Variants of a minibinder against a Nostoc RNase III domain

The target was the RNase III domain of Ribonuclease 3 1 from Nostoc sp.

Target sequence: MYKLLMFRDDKLLRRALTHRSYVNENPEEGEHNERLEFLGDAILNFLSGEYLYRSHPDRGEDELTRRRSALVDEKQLAKFAIEVGLDFKMRLGKGAIRDGGYQNPNLLSSTFEAVIGAYYLDNN

Starting binder sequence: MRRMFLHIVYGLLAENIGTPEGYREARSNLLEARRALRESGEDDPDEEEEIRIMISIIDYKLSQ

The predicted pose of the binder on its target:
Amino acid sequence: MYKLLMFRDDKLLRRALTHRSYVNENPEEGEHNERLEFLGDAILNFLSGEYLYRSHPDRGEDELTRRRSALVDEKQLAKFAIEVGLDFKMRLGKGAIRDGGYQNPNLLSSTFEAVIGAYYLDNN
Amino acid sequence: MRRMFLHIVYGLLAENIGTPEGYREARSNLLEARRALRESGEDDPDEEEEIRIMISIIDYKLSQ
């Protein structure tokens, strides 16, 4: 199992996995994952930028920007989400499930970003 | 293919913790990233070198 999913605060992981559609149908659940997604997006852009900058010292800004965009685009992040098993762990409302939410690249990528944000908080 | 970068992300997050346990986790992920890079058929010498440098820095920190 990927260490990214091994949390000290299980509630924080649960929040990261919780889509707004679930909270809409389960109001006592509390907060959905969108603020965590916001944090995770910033972290992923920073980490990818730092890595690319150091790995490719001879490449110009245009090339680095293009490479960063490819590493953190929706389709790529959805693939990472599936790789770590988030398609089996996302908490979705019944409507979202009916609409194929477990295979929806947008939901998968957003959840991956939220898990990154939550993992950062769990360890800092 | 992109699995290499997934492990880079895990490694950098773990290194940021700044504890011996975090550094050991970072090191493990960097080794996995290097393995994934070599297996991808898209081995890039610059990326190989950066991963090597990252591991060296971790090893130095663990020796403190």
């Amino acid at each position: 199992m990927y260490k990214l999913l091994m949390f000290r605060d299980d509630k924080l992981l649960r929040r990261a996995l919780t889509h707004r559609s679930y909270v809409n149908e389960n109001p006592e659940e509390g907060e959905h994952n969108e603020r965590l997604e916001f944090l995770g997006d910033a972290i992923l852009n920073f980490l990818s930028g730092e890595y690319l900058y150091r790995s490719h010292p001879d490449r110009g800004e245009d090339e680095l920007t293009r490479r960063r965009s490819a590493l953190v685009d929706e389709k790529q992040l959805a693939k990472f989400a599936i790789e770590v098993g988030l398609d089996f762990k996302m908490r979705l409302g019944k409507g979202a499930i009916r609409d194929g939410g477990y295979q929806n690249p947008n939901l998968l990528s957003s959840t991956f970003e939220a898990v990154i944000g939550a993992y950062y908080l769990d360890n800092n | 293919m992109r699995r290499m970068f997934l492990h880079i992300v895990y490694g950098l997050l773990a290194e940021n913790i700044g504890t011996p346990e975090g550094y050991r986790e970072a090191r493990s992920n960097l080794l996995e990233a290097r393995r994934a890079l070599r297996e991808s058929g898209e081995d890039d010498p610059d990326e190989e070198e950066e991963i090597r440098i990252m591991i060296s820095i971790i090893d130095y920190k663990l020796s403190q």

Nothing was measured in the laboratory: all structures and effects on binding were model predictions.

The first mutant, R2W/F5R/N16K/D46E, ranked about level with the start, which remained the running best. In a shifted pose, binder W2 lay against target K79 and E83, where R2 had met Q76 and F80. Binder R5 gave up the phenylalanine's contacts with target S48 and Y51 but hydrogen-bonded to Q76. Binder K16 formed a salt bridge with target E50, and binder E46 with target R59 and R67, though near the like-charged E63. Gains and losses may have cancelled.

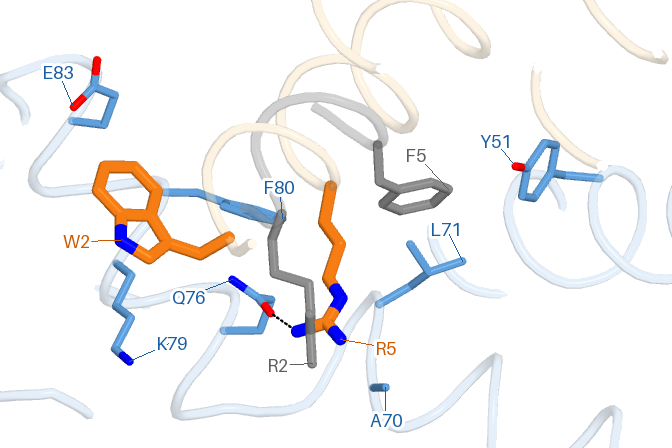
F5R and R2W near target Q76, K79, F80 and E83, with old side chains in gray, new ones in orange and target residues in blue. Only one of the repeated predictions is pictured each time, with dashes for its possible hydrogen bonds; the text follows the consensus of the predictions, so the two can differ.

L12A/E50D ranked far worse than the start. Binder L12 had rested on target L47, and binder E50 on target Y51, R54 and S55. The mutant could not be placed reliably. Shortening both side chains probably removed useful packing, but their effects could not be separated.

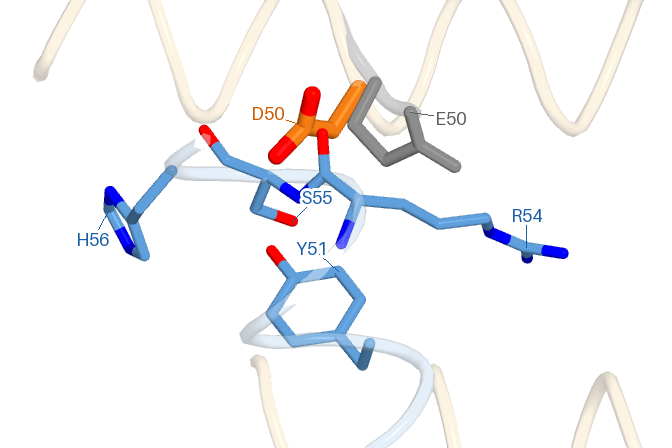
E50D laid onto the earlier design's pose, beside target Y51, R54, S55 and H56.

N16S/I17R outperformed the start in silico and became the running best. Binder S16 kept the asparagine's hydrogen bond to target N124. Where the isoleucine had only leaned on target N123, the arginine also hydrogen-bonded to it and to Y119. A long polar side chain may suit this patch well enough to offset the nearby positive charge of target R8.

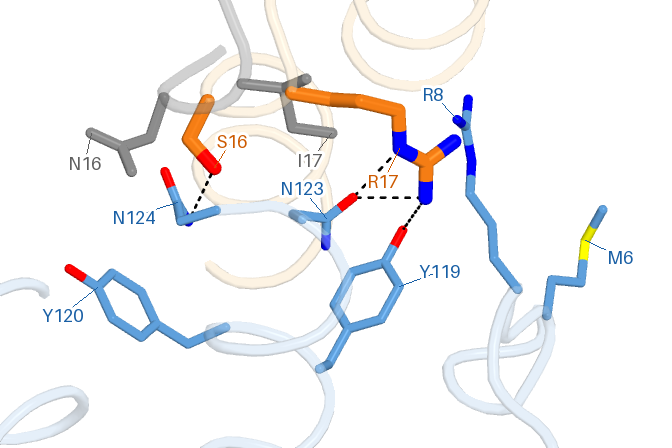
I17R and N16S with target R8, Y119, N123 and N124.

M1Q/V9F was computed to be unfavorable and was dropped. Binder V9 had touched target L44, and the phenylalanine reached L47, S48, L71 and F80 as well. However, binder F5 lost target S48 and F80, suggesting that the two rings competed for space. The glutamine also failed to keep the methionine's contacts with target K79 and F80.

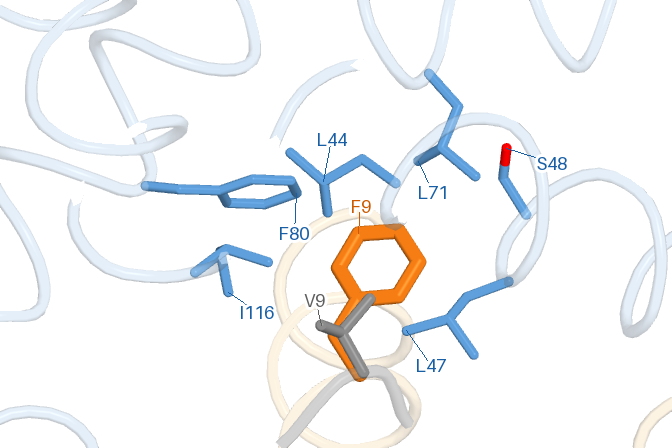
V9F among target L44, L47, S48, L71 and F80.

F5I/L13K underperformed the running best by a wide margin in silico, and no dependable complex emerged. Binder F5 had covered target S48, Y51, L71 and F80, while binder L13 sat among target L47, I116, Y119 and Y120. Burying a lysine in that hydrophobic cluster would probably be costly, although the loss of the ring may also have mattered.

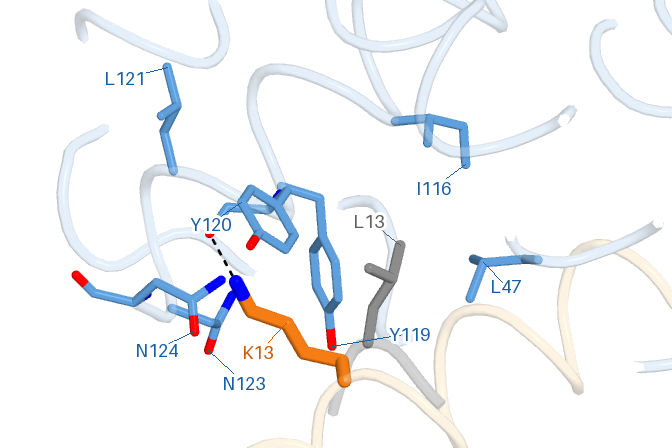
L13K with target L47, I116, Y119 and Y120.

L13W/D44S was expected to hurt badly, and its binding mode was also uncertain. Binder D44, in a loop, had only grazed target H56 and R59, so suspicion fell mainly on the tryptophan. It is hydrophobic, but may have been too bulky for the space that binder L13 filled.

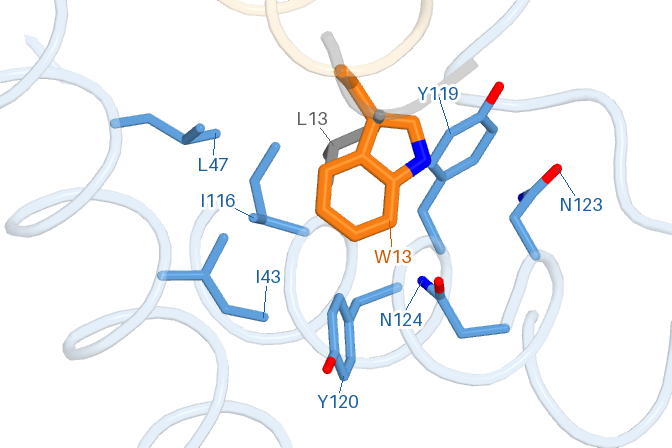
L13W with target I43, L47, I116, Y119 and Y120.

I8T/A14T ranked far worse, again without a trustworthy pose. Binder I8 had lain against target Y51, and binder A14 had scarcely reached target Y119 and N123. Threonine offers less hydrophobic surface than isoleucine and favors helices less than alanine, so both the packing and the binder's first helix may have suffered.

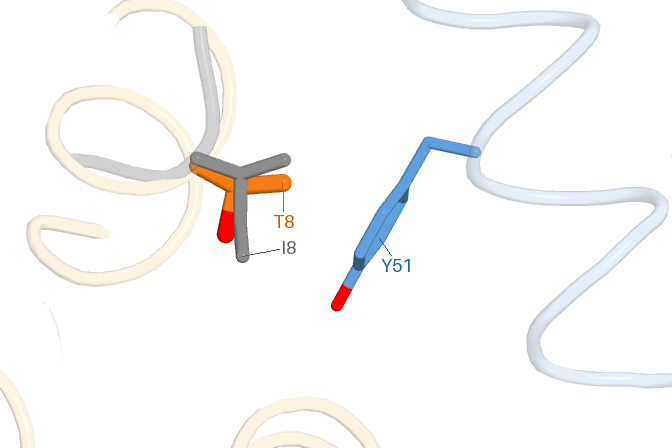
I8T beside target Y51.

Y10L was computed to be favorable and joined N16S/I17R in the running best. The tyrosine had only brushed target K3, L4 and Y119, whereas the leucine settled against target Y2 and L4. Binder L6 also gained contact with target Y2, and binder E25 with target K3. The smaller side chain seemed to fit the target's N-terminal segment more closely.

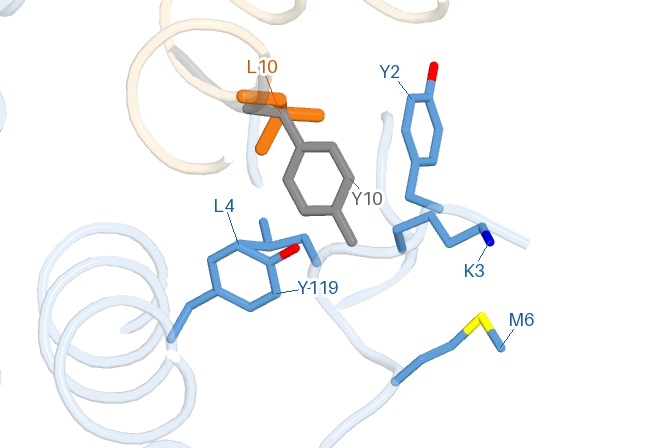
Y10L near target Y2, K3, L4 and Y119.

I8K underperformed this new running best in silico. The isoleucine's packing against target Y51 dwindled to a glancing touch, and the pose shifted. As a lone mutation, it suggested that this aromatic ring prefers a hydrophobic neighbor at binder position 8.

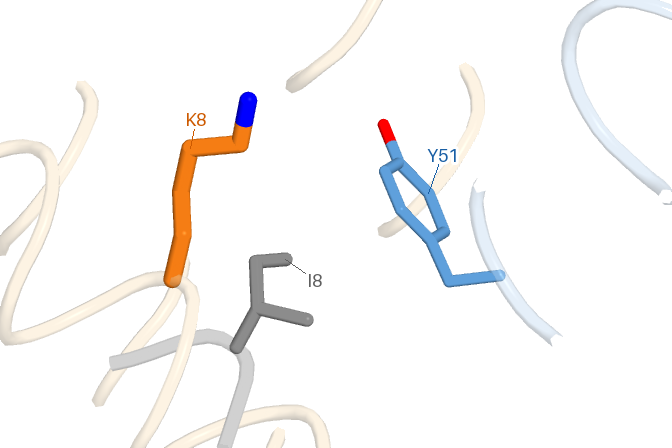
I8K beside target Y51.

H7M/E50Y ranked worse and was set aside. The methionine kept little of the histidine's contact with target Y2, while the tyrosine met the same target residues as the glutamate: Y51, R54 and S55. Binder M1 also left target K79, F80 and E83. The added bulk brought no new partners, but neither mutation could be singled out.

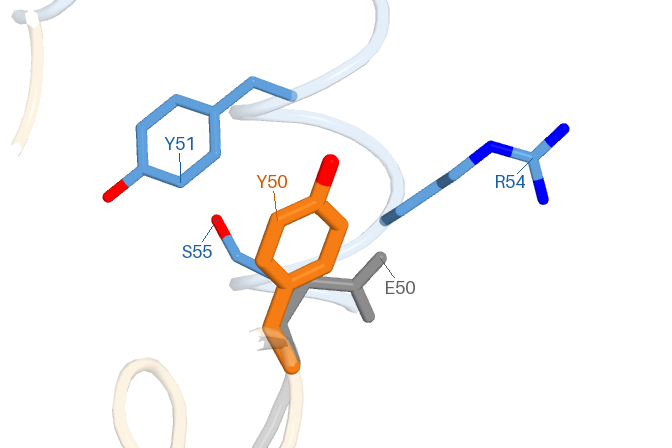
E50Y against target Y51, R54 and S55.

On its own, E47V was computed to be strongly unfavorable. Binder E47, in the third helix, had both rested on target Y51 and hydrogen-bonded to it, while the valine hardly reached target Y51 or H56. A short nonpolar side chain cannot make that bond, so the position appeared to need reach and polarity.

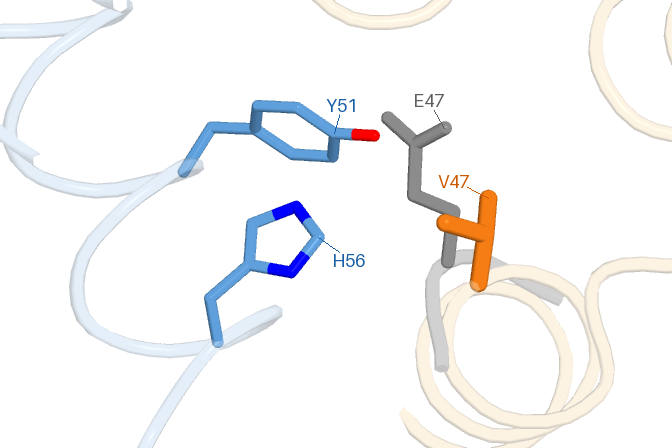
E47V with target Y51 and H56.

D46K/E47D ranked far worse than the running best. The aspartate kept both the hydrogen bond and the packing with target Y51. Binder K46 formed a salt bridge with target D58 but came close to the positive R59, and binder L6 lost target Y2 and V84. Charge repulsion or strain from the shorter acid might have contributed, though the contacts did not clearly explain so large a drop.

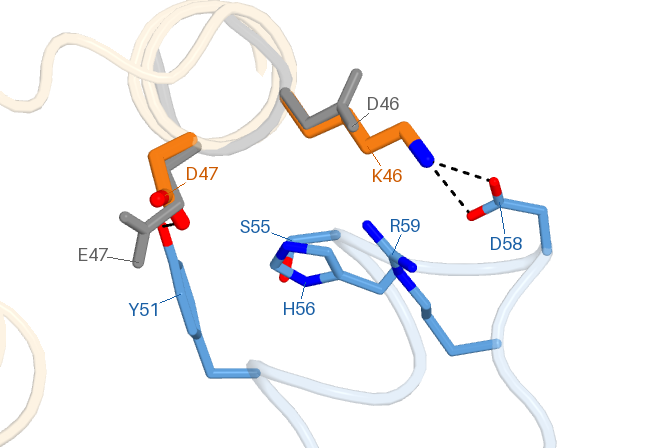
E47D and D46K near target Y51, H56, D58 and R59.

D46E alone was expected to hurt and was not kept. The aspartate had only skimmed target S55 and H56, whereas the glutamate hydrogen-bonded to H56 and formed a salt bridge with R59. Elsewhere, binder M1 again lost its contacts. The local gains left the result unexplained, a reminder that extra polar contacts need not improve a design.

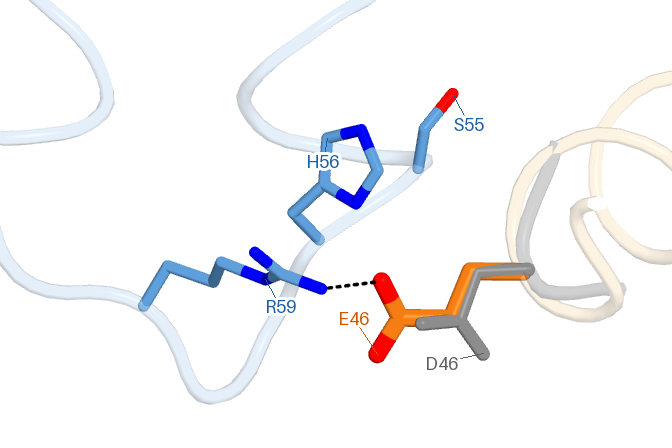
D46E beside target S55, H56 and R59.

F5P/E47Q underperformed in silico. Of the phenylalanine's partners, the proline retained only target F80, while the glutamine lost the glutamate's hold on target Y51 and the pose moved. Proline also lacks the backbone NH used in helical hydrogen bonding, so either mutation could have been responsible.

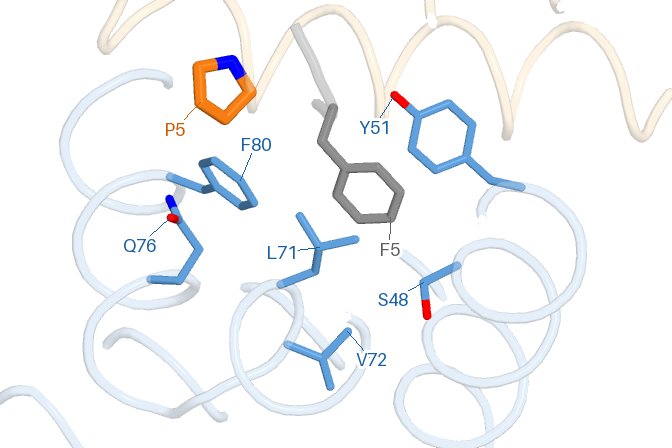
F5P with target S48, Y51, L71 and F80.

F5R/M54E ranked better, and both mutations entered the running best. In a shifted pose, binder R5 lay along target A70, L71, Q76 and F80, leaving S48 and Y51. Arginine's long aliphatic stem can supply packing despite its charged tip. Binder E54 kept the methionine's contact with target Y51 and added a salt bridge to target R54, while binder R2 paired with target E83. Neither mutation could take sole credit. Binder M1 lost its contacts here too, so that loss was a poor explanation for earlier setbacks.

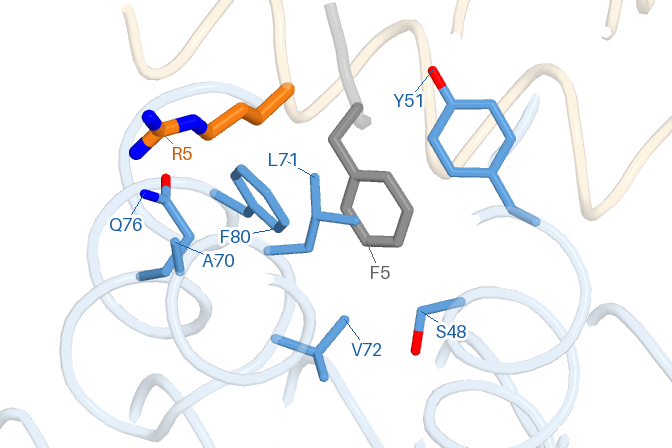
F5R among target S48, Y51, A70, L71, Q76 and F80.

R2G/E54K was computed to be roughly neutral and was not carried forward. The glycine gave up packing with target K79 and the salt bridge to E83. The lysine stayed on target Y51 but lost the bridge to target R54. Neither bridge therefore seemed essential.

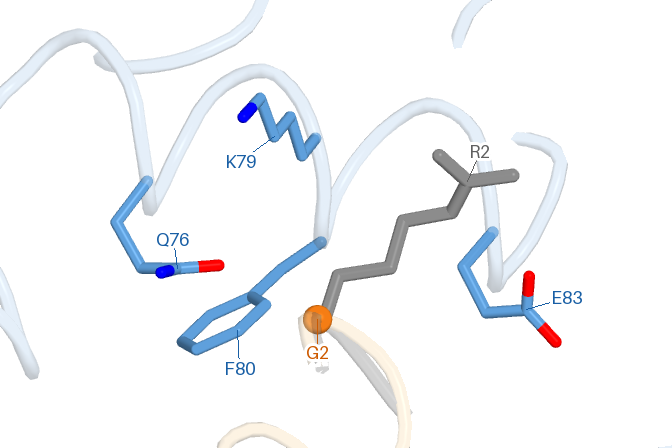
R2G near target Q76, K79, F80 and E83.

R2T/S16N/E50G/E54K outperformed the running best in silico and replaced it. Binder T2 traded the bridge to target E83 for a hydrogen bond to Q76 and contact with F80, and binder R5 also bonded to target Q76. Binder positions 16 and 54 stayed on target L47 and Y51, respectively. Binder G50 shed the glutamate's contacts, including a salt bridge to target R67, but its backbone hydrogen-bonded to target S55, and binder E47 took over the bridge. Removing the side chain may have let the third helix sit closer, although no mutation was isolated.

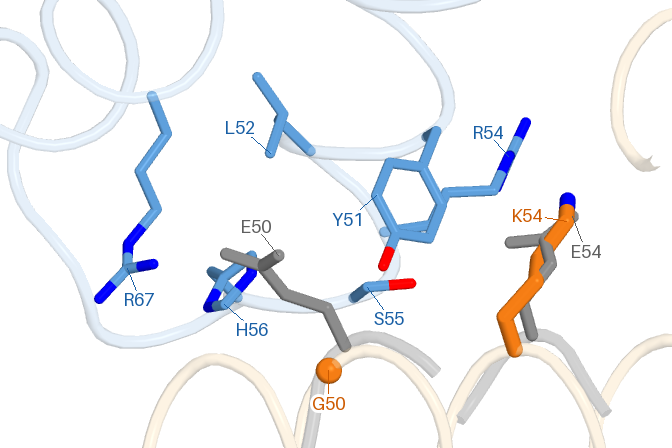
E50G and E54K with target Y51, R54, S55, H56 and R67.

That mutant was the best overall. It carried R2T/F5R/Y10L/I17R/E50G/M54K relative to the start, ranked far better than it, and had a confidently predicted interface.

Final binder sequence: MTRMRLHIVLGLLAENRGTPEGYREARSNLLEARRALRESGEDDPDEEEGIRIKISIIDYKLSQ

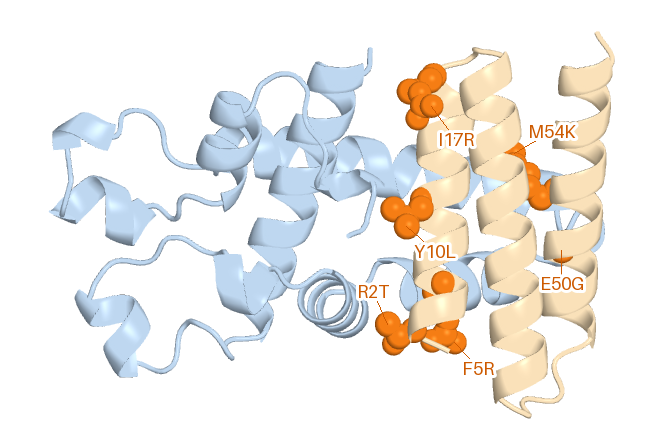
The whole final complex, with the target in pale blue, the binder in pale orange and side chains that differ from the start as orange spheres.

The predictions favored a first helix with medium-sized aliphatic side chains: binder L6 and V9 on target F80, binder I8 and L12 on target Y51, binder L10 on target Y2 and L4, and binder L13 on target L47 and I116. Hydrogen-bonding groups flanked this stripe, with binder T2 and R5 at target Q76 and binder R17 at target Y119. On the binder's third helix, they favored glutamate at 47, finally paired with target R67, and aspartate at 46, while accepting glycine at 50 and either charge at 54. Single mutations gave the firmest evidence at binder positions 8, 10, 46 and 47, arguing against lysine, tyrosine, glutamate and valine there, respectively. Paired mutations argued less certainly against proline at binder position 5, an aromatic ring at 9, shortening 12 or 47, and charge or extra bulk at 13.